# Editing a nanobody against a bacterial HPt domain

A lone tyrosine lies among the acidic, basic and nonpolar side chains of a largely helical site on the target, a bacterial HPt domain-containing protein. All structures and outcomes described here were computed, and none was tested in the laboratory.

Target sequence: MTIVYEIDKELEEIVPAFMNARNKDIELLKNFFAEKNYEEIRSIGHKVKGTAGSYEFMGLSEIGGKMEKAATDHDDASLEKLIVEYEDHVSQIQIKYI

Starting nanobody: EVQLVESGGGLVEAGGSLRLSCVASGLTFSDYAVAWFRQVPGQEREFVSHILWKSGKTYYADSVKGRFTISRDNAKNAMYLQMNELKPDDTAVYYCAALKGNGSPDDWDEKLAFWGQGTQVTVSS

This is the structural model for those sequences.
């Protein structure tokens, strides 16, 4: 299944770096969750929420916000599911420049 | 030498409005992506708003969308942030930033952006 984002063509030059950063977040999130490092998970969630939302990656932004809240609450069950959801989402993104 | 100078900060009551200005010298804003960031001491710098350098399309952090409006006046080499319905949570130092081309959100904090010195905004309850 693919998730298509329609992104302003002017942003074409930045999307590869943005996506690379989101892919690196996956391993960081898994490692921090294993360590129960909630503050680092919260920080990543906050950054993803803000940056993805700013550039209209709204599905990704929503996941970031949920991870931020779950990390703040030390909600392990939610975090485990959200990290999987994040990885699945990022792996399924396709960009259509408009 | 590139300089970005912010102004318009101050003390305002919750629900009030402020208009921040950023004037550039040593660069031409029309050739740059321009943005506002804010920072509470001891916390990470937070994205607020961005204008793409060619199209002028605007982007906003969710926390300020609908309340803040970014604009640019290329003739005056200036950028503005109109802040309405201010909340105590908006209290921060606000920074003007410029980046050659359109930068990734992750690039603004680290390497290639020019930054102003900041202007303090304080919102009392």
């Amino acid at each position: 299944m693919t998730i298509v984002y329609e992104i302003d063509k002017e942003l074409e030059e930045i999307v590869p770096a943005f996506m690379n950063a989101r892919n690196k977040d996956i391993e960081l999130l898994k490692n921090f969750f294993a360590e129960k490092n909630y503050e680092e998970i919260r920080s990543i969630g906050h950054k993803v929420k803000g940056t993805a939302g700013s550039y209209e990656f709204m599905g990704l932004s929503e996941i970031g916000g949920k991870m931020e809240k779950a990390a703040t609450d030390h909600d392990d069950a939610s975090l485990e599911k959200l990290i999987v959801e994040y990885e699945d989402h990022v792996s399924q993104i396709q960009i259509k420049y408009i | 030498e590139v300089q970005l100078v912010e102004s318009g900060g101050g003390l305002v009551e919750a629900g009030g409005s402020l208009r921040l200005s950023c004037v550039a010298s040593g660069l031409t804003f029309s050739d740059y992506a321009v943005a506002w960031f804010r920072q509470v001491p001891g916390q990470e710098r937070e994205f607020v708003s961005h204008i793409l350098w060619k199209s002028g399309k605007t982007y906003y952090a969710d926390s300020v969308k609908g309340r803040f409006t970014i604009s640019r006046d290329n003739a005056k080499n200036a950028m503005y942030l109109q802040m309405n319905e201010l909340k105590p949570d908006d209290t921060a130092v606000y920074y003007c930033a410029a980046l050659k081309g359109n930068g990734s959100p992750d690039d603004w904090d680290e390497k290639l952006a020019f930054w102003g010195q900041g202007t303090q905004v304080t919102v009392s309850s």

Residues are numbered sequentially along each chain, without an antibody numbering scheme, and all edits are in the binder. The 125-residue starting nanobody had no reliable predicted binding mode.

## 1. H50Q

H50Q in CDR2 was predicted to be helpful. The complex now took a defined arrangement, with binder Q50 hydrogen-bonded to target Y55. Glutamine's flexible amide may have reached the tyrosine more readily than histidine did in this sequence. This design became the current lead.

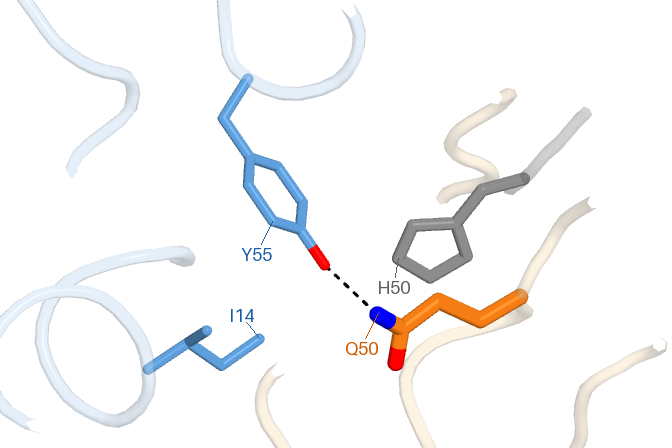
H50Q near target I14 and Y55, with the old side chain gray, the new one orange and target residues blue. Here and below, any dashes link polar atoms that lie close in one sampled model; the text counts only contacts that most of the models share.

## 2. Q50H and N102D

Q50H with N102D in CDR3 was strongly disfavored by the calculation. In the current lead, binder Q50 bonded to target Y55, while binder N102 hydrogen-bonded to target E13 and lay against it and I14. No dependable placement remained. Aspartate beside a glutamate could be repulsive, but the edits were not separated.

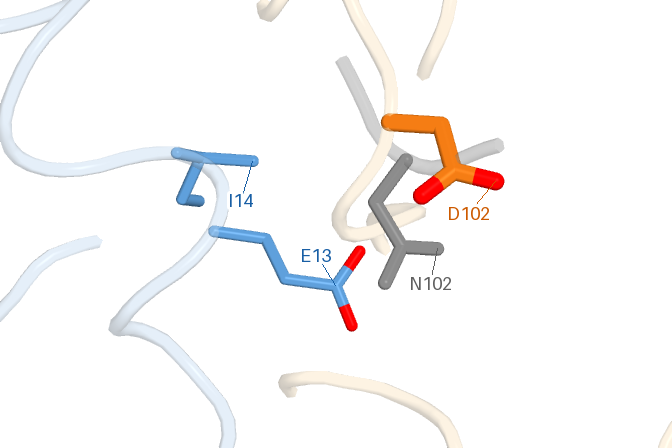
N102D with target E13 and I14.

## 3. F29L, Q50H and N102D

Combining F29L in CDR1 with Q50H and N102D was predicted to be very damaging. Binder F29 had no persistent target contact, and shrinking it did not rescue the other two edits. The binding mode was again uncertain.

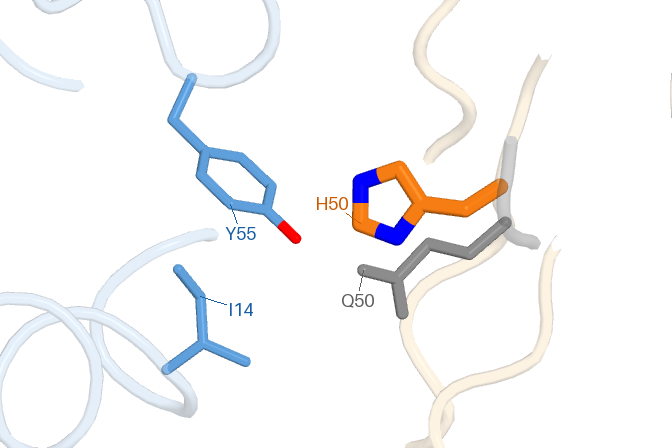
Q50H with target I14 and Y55.

## 4. F29L and W53L

F29L with W53L in CDR2 was predicted to stabilize the complex. Binder position 29 still made no lasting contact, and position 53 went from grazing target E13 to grazing E10. Such marginal contacts explained little, and neither edit could be credited alone. Both were carried forward in the current lead.

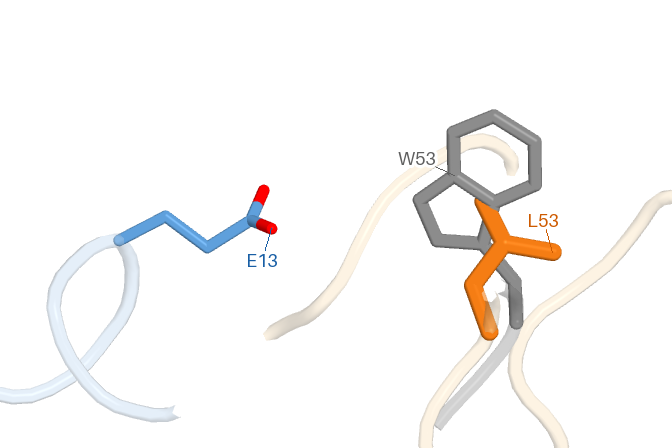
W53L with target E13.

## 5. Q50H, N102D and K111E

The calculation heavily disfavored Q50H and N102D joined by K111E in CDR3. Binder Q50 had bonded to target Y55, N102 had bonded to target E13, and K111 had just brushed that glutamate. The design could not be placed reliably. Extra negative charge near E13 may have contributed, although the first two edits had already fared poorly without K111E.

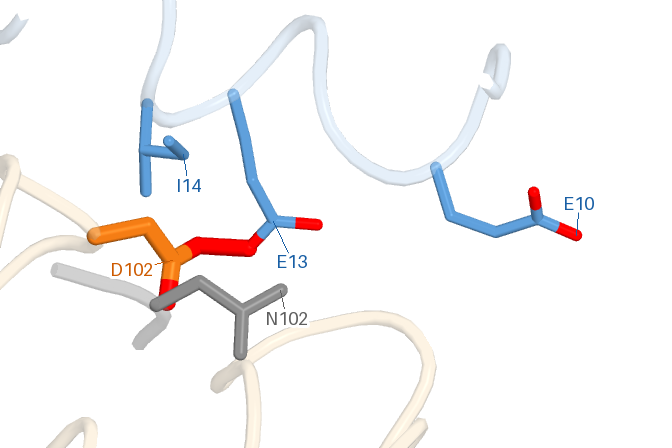
N102D with target E10, E13 and I14.

## 6. G103H, P105V and D106Y

The CDR3 edits G103H, P105V and D106Y were predicted to be highly harmful. Binder G103 had lightly touched target I14 and Y55, and P105 had rested on target T51 and Y55. Binder D106 had lain against target A21 and formed salt bridges with R22 and K47. No clear binding mode survived, plausibly because the loop lost both proline's rigidity and a complementary charge.

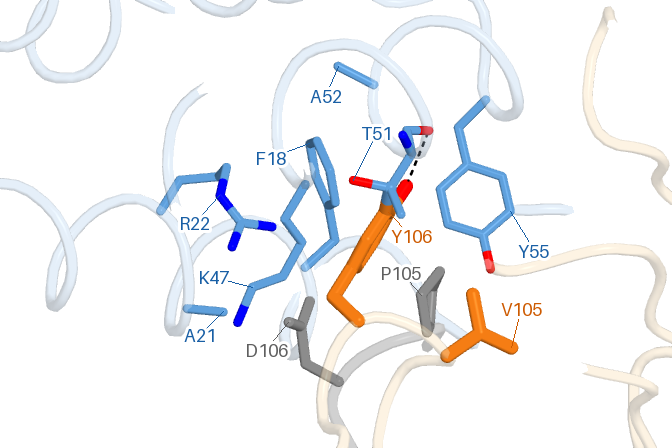
D106Y and P105V with target residues including R22, K47, T51 and Y55.

## 7. Q50H

Q50H alone was predicted to be harmful. Histidine kept the hydrogen bond to target Y55, but two framework interactions disappeared: the salt bridge from binder E44 to target K47, and the backbone hydrogen bond between binder D62 and target G50. The ring may have shifted how the framework sat, so the current lead kept Q50.

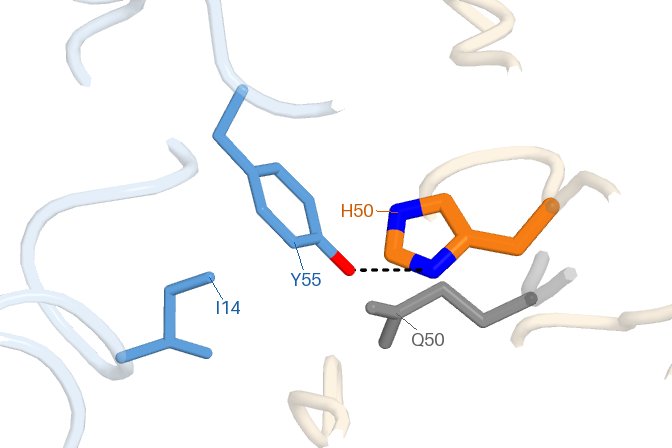
Q50H with target I14 and Y55.

## 8. Q50H, L52M and N102D

Q50H, N102D and the CDR2 edit L52M were together predicted to destabilize the complex severely. Binder L52 had nestled against target E10 and L11, while Q50 and N102 bonded to target Y55 and E13. The placement became unreliable, as in earlier designs with Q50H and N102D, leaving methionine's own effect unknown.

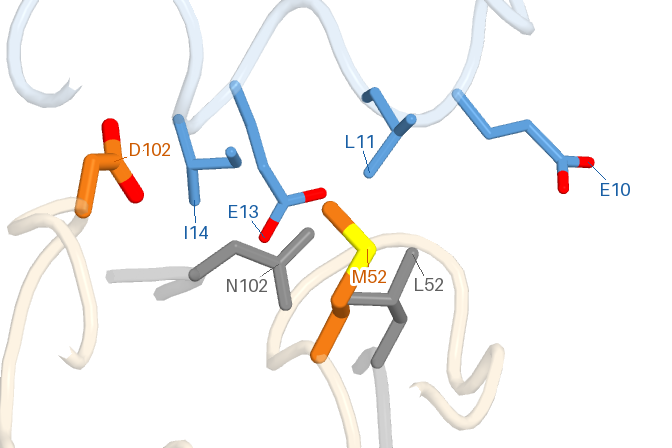
L52M and N102D with target E10, L11, E13 and I14.

## 9. Q50H and L99R

Pairing Q50H with L99R in CDR3 was strongly disfavored. Binder H50 still bonded to target Y55, and neither leucine nor arginine at position 99 held a target contact. Binder F47 gained packing against target S54, and the binder G103 backbone bonded to target Y55. However, the framework interactions lost in design 7 were again missing, and binder D106 left target A21. Arginine may have acted indirectly, through the shape of the loop.

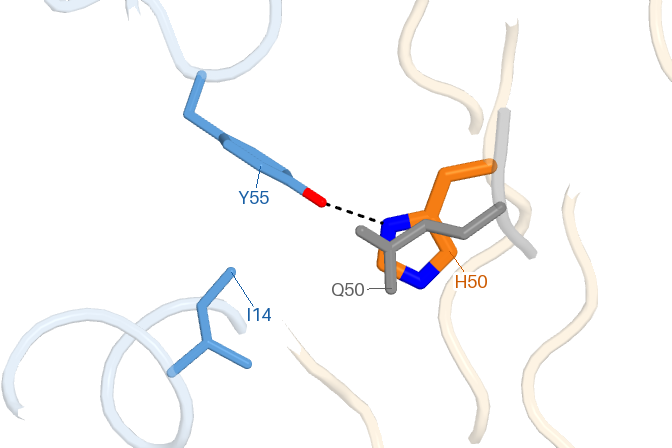
Q50H with target I14 and Y55.

## 10. L52R, S55V and D106S

L52R and S55V in CDR2, together with D106S, were predicted to do major damage. Binder L52 had packed against target E10 and L11, S55 had hydrogen-bonded to target E10, and D106 had paired with target R22 and K47. Valine lacks serine's hydroxyl and serine lacks aspartate's charge, so either loss could help explain why no settled arrangement emerged.

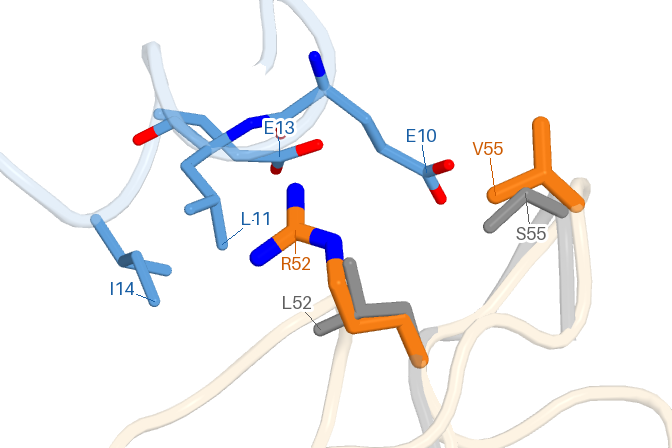
L52R and S55V, laid onto the earlier design's pose, with target E10, L11, E13 and I14.

## 11. G103N, P105D and D106Y

G103N, P105D and D106Y were predicted to be very harmful, and the binding mode was left undefined. Aspartate replaced the binder proline that had rested on target T51 and Y55, and asparagine added bulk near target I14. Moving the acid from binder position 106 to 105 apparently did not make up for the salt bridges to target R22 and K47.

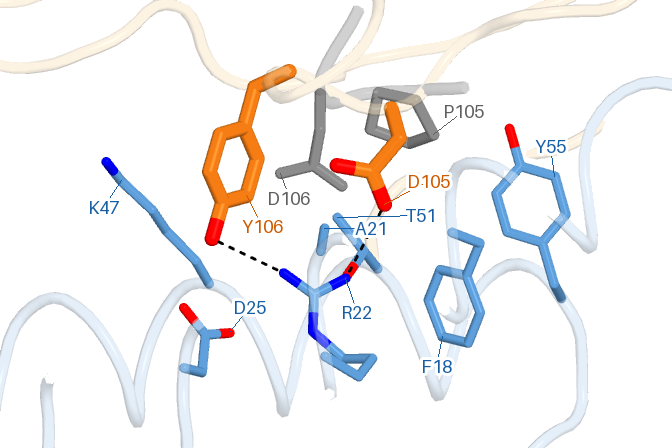
D106Y and P105D with target residues including R22, D25, K47, T51 and Y55.

## 12. Q50H, L99R and N102D

Q50H, L99R and N102D together were predicted to be highly advantageous. Binder H50 both hydrogen-bonded to and packed against target Y55. Binder K54 gained a salt bridge to target E13, and binder S55 and K57 settled against target E10, although S55 lost its hydrogen bond there.

Binder R99 had no stable target contact, and D102 traded asparagine's hydrogen bond for a like charge near target E13. Yet N102D was the only difference from design 9, so its effect evidently depended on the surrounding sequence. R99 might have offset the new charge or reshaped CDR3, but the contacts did not settle this. All three edits entered the current lead.

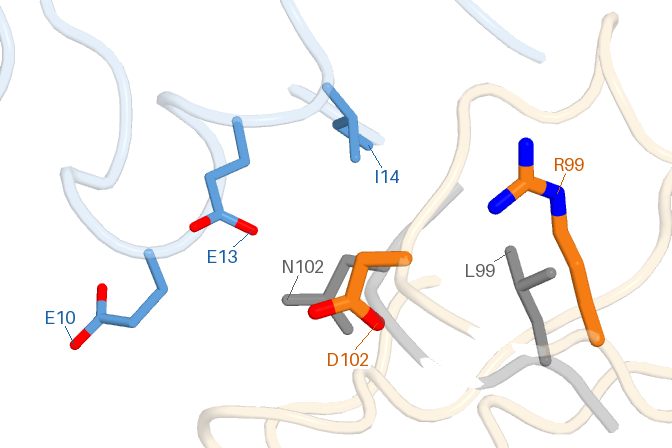
N102D and L99R with target E10, E13 and I14.

## 13. D106Q

D106Q was predicted to destabilize the complex greatly. Binder D106 had contacted target A21 and formed salt bridges with R22 and K47, whereas the glutamine design had no trustworthy placement. This isolated edit suggested that a longer, neutral amide could not replace the carboxylate between two basic residues.

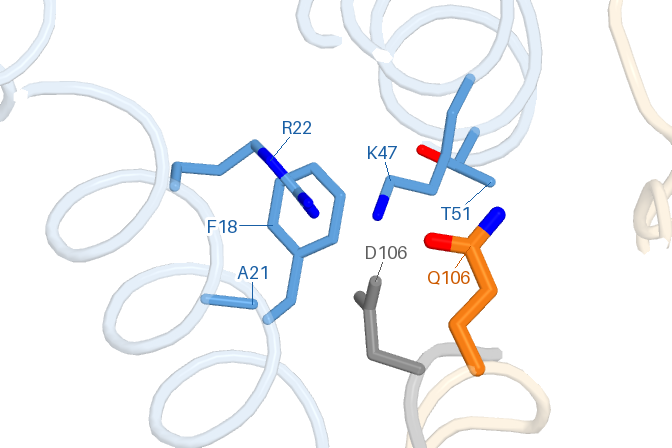
D106Q, laid onto the earlier design's pose, with target F18, A21, R22, K47 and T51.

## 14. G103R and D106A

The calculation strongly disfavored G103R with D106A. A defined complex persisted, but binder A106 rested on target T51 without the salt bridges, and R103 only skimmed target I14 and A17. Binder S104 moved from target A17 to Y55. Binder F47 gained contact with target S54 as binder K65 lost it, and binder E46 lost its hydrogen bond to target H46. The new contacts apparently did not repay these losses.

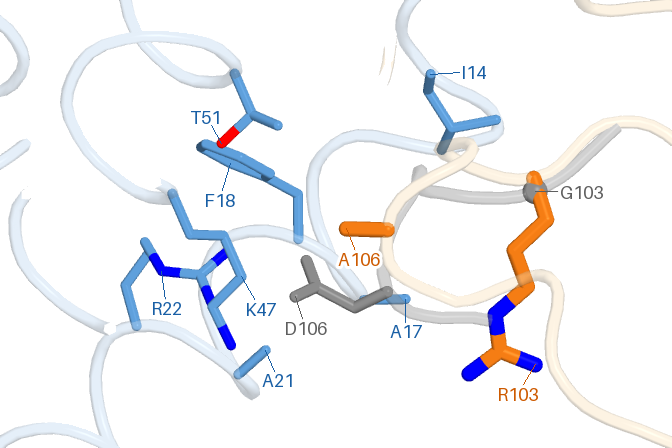
D106A and G103R with target residues including I14, A17, R22, K47 and T51.

## 15. L52I, S55R and Y59Q

The CDR2 edits L52I, S55R and Y59Q were predicted to be severely damaging. Binder L52 and S55 had lain against target E10, while binder Y59 had hydrogen-bonded to target D8 and packed against D8, L11 and Y55. No convincing arrangement remained. Losing the broad aromatic ring was one plausible cause among the three changes.

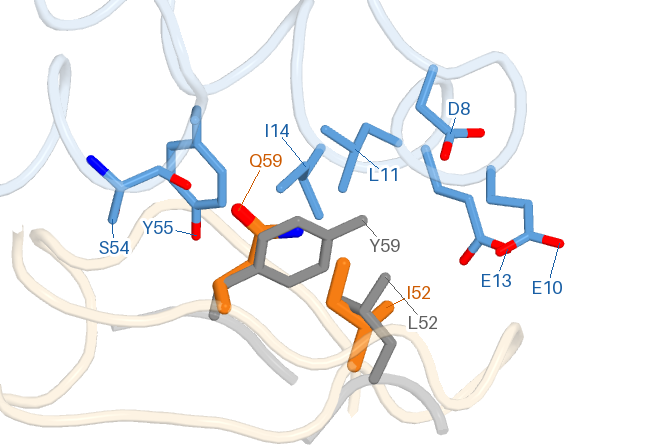
Y59Q and L52I with target residues including D8, E10, L11 and Y55.

## 16. L52F, S55R and D107N

L52F, S55R and the CDR3 edit D107N were heavily disfavored, leaving the placement uncertain. Binder D107 had only grazed target A17, while the other two edits put larger side chains where binder L52 and S55 met target E10. Crowding may have outweighed any attraction between arginine and glutamate.

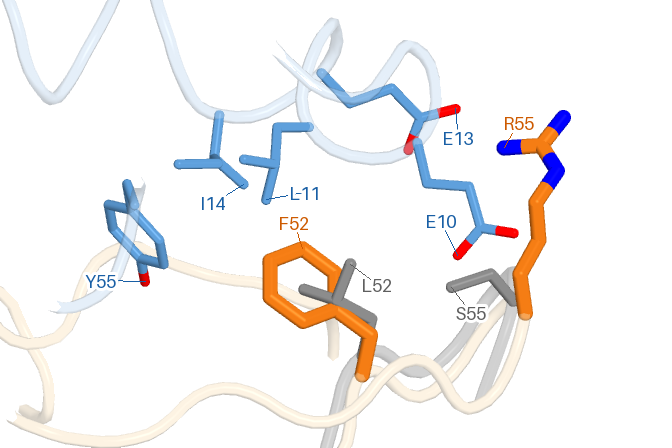
L52F and S55R with target E10, L11, E13, I14 and Y55.

## 17. H50Y, L52I and G103W

H50Y, L52I and G103W were predicted to be very harmful. Binder H50 had engaged target Y55, L52 had rested on target E10, and G103 had lain at the edge of target I14. The design had no reliable binding mode, perhaps because two larger aromatic side chains did not fit, though no edit was isolated.

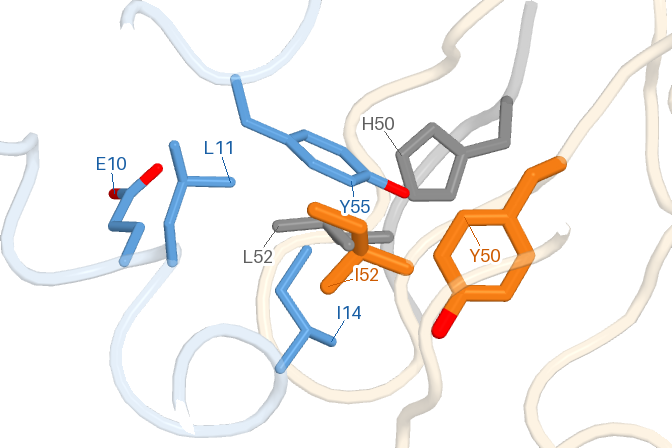
L52I and H50Y with target E10, L11, I14 and Y55.

## What the predictions favor

Design 12 was the best overall, with a confidently modelled interface and a far better predicted outcome than the start. It carried F29L, W53L, L99R and N102D, with position 50 back at its original histidine.

Final nanobody: EVQLVESGGGLVEAGGSLRLSCVASGLTLSDYAVAWFRQVPGQEREFVSHILLKSGKTYYADSVKGRFTISRDNAKNAMYLQMNELKPDDTAVYYCAARKGDGSPDDWDEKLAFWGQGTQVTVSS

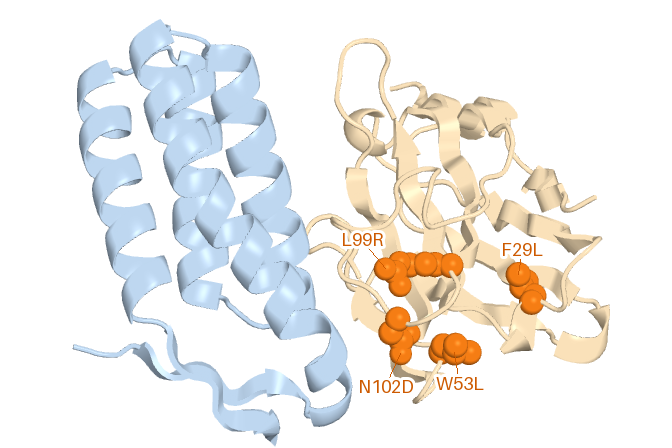
The final complex, with the target pale blue, the binder pale orange and side chains that differ from the start as orange spheres.

The predictions favored an acid at binder position 106, facing target R22 and K47. Every design that replaced it fared far worse. Target Y55 was surrounded by binder Y59, P105 and a hydrogen-bonding side chain at position 50, where histidine was favored with both R99 and D102 present, and glutamine otherwise.

The target's acidic patch was matched by lysines, with binder K54 pairing with target E13 and binder K57 with target D8 and E10. The framework also took part, as binder E44, E46, D62 and K65 met target S43, H46, G50 and E56, respectively. These pairings were modelled but not tested by edits.

The calculation disfavored designs that enlarged binder G103 or S55 or replaced L52, Y59 or P105, although those edits always came in groups. It favored keeping these shapes and the complementary charges, and avoiding D102 without H50 and R99 beside it.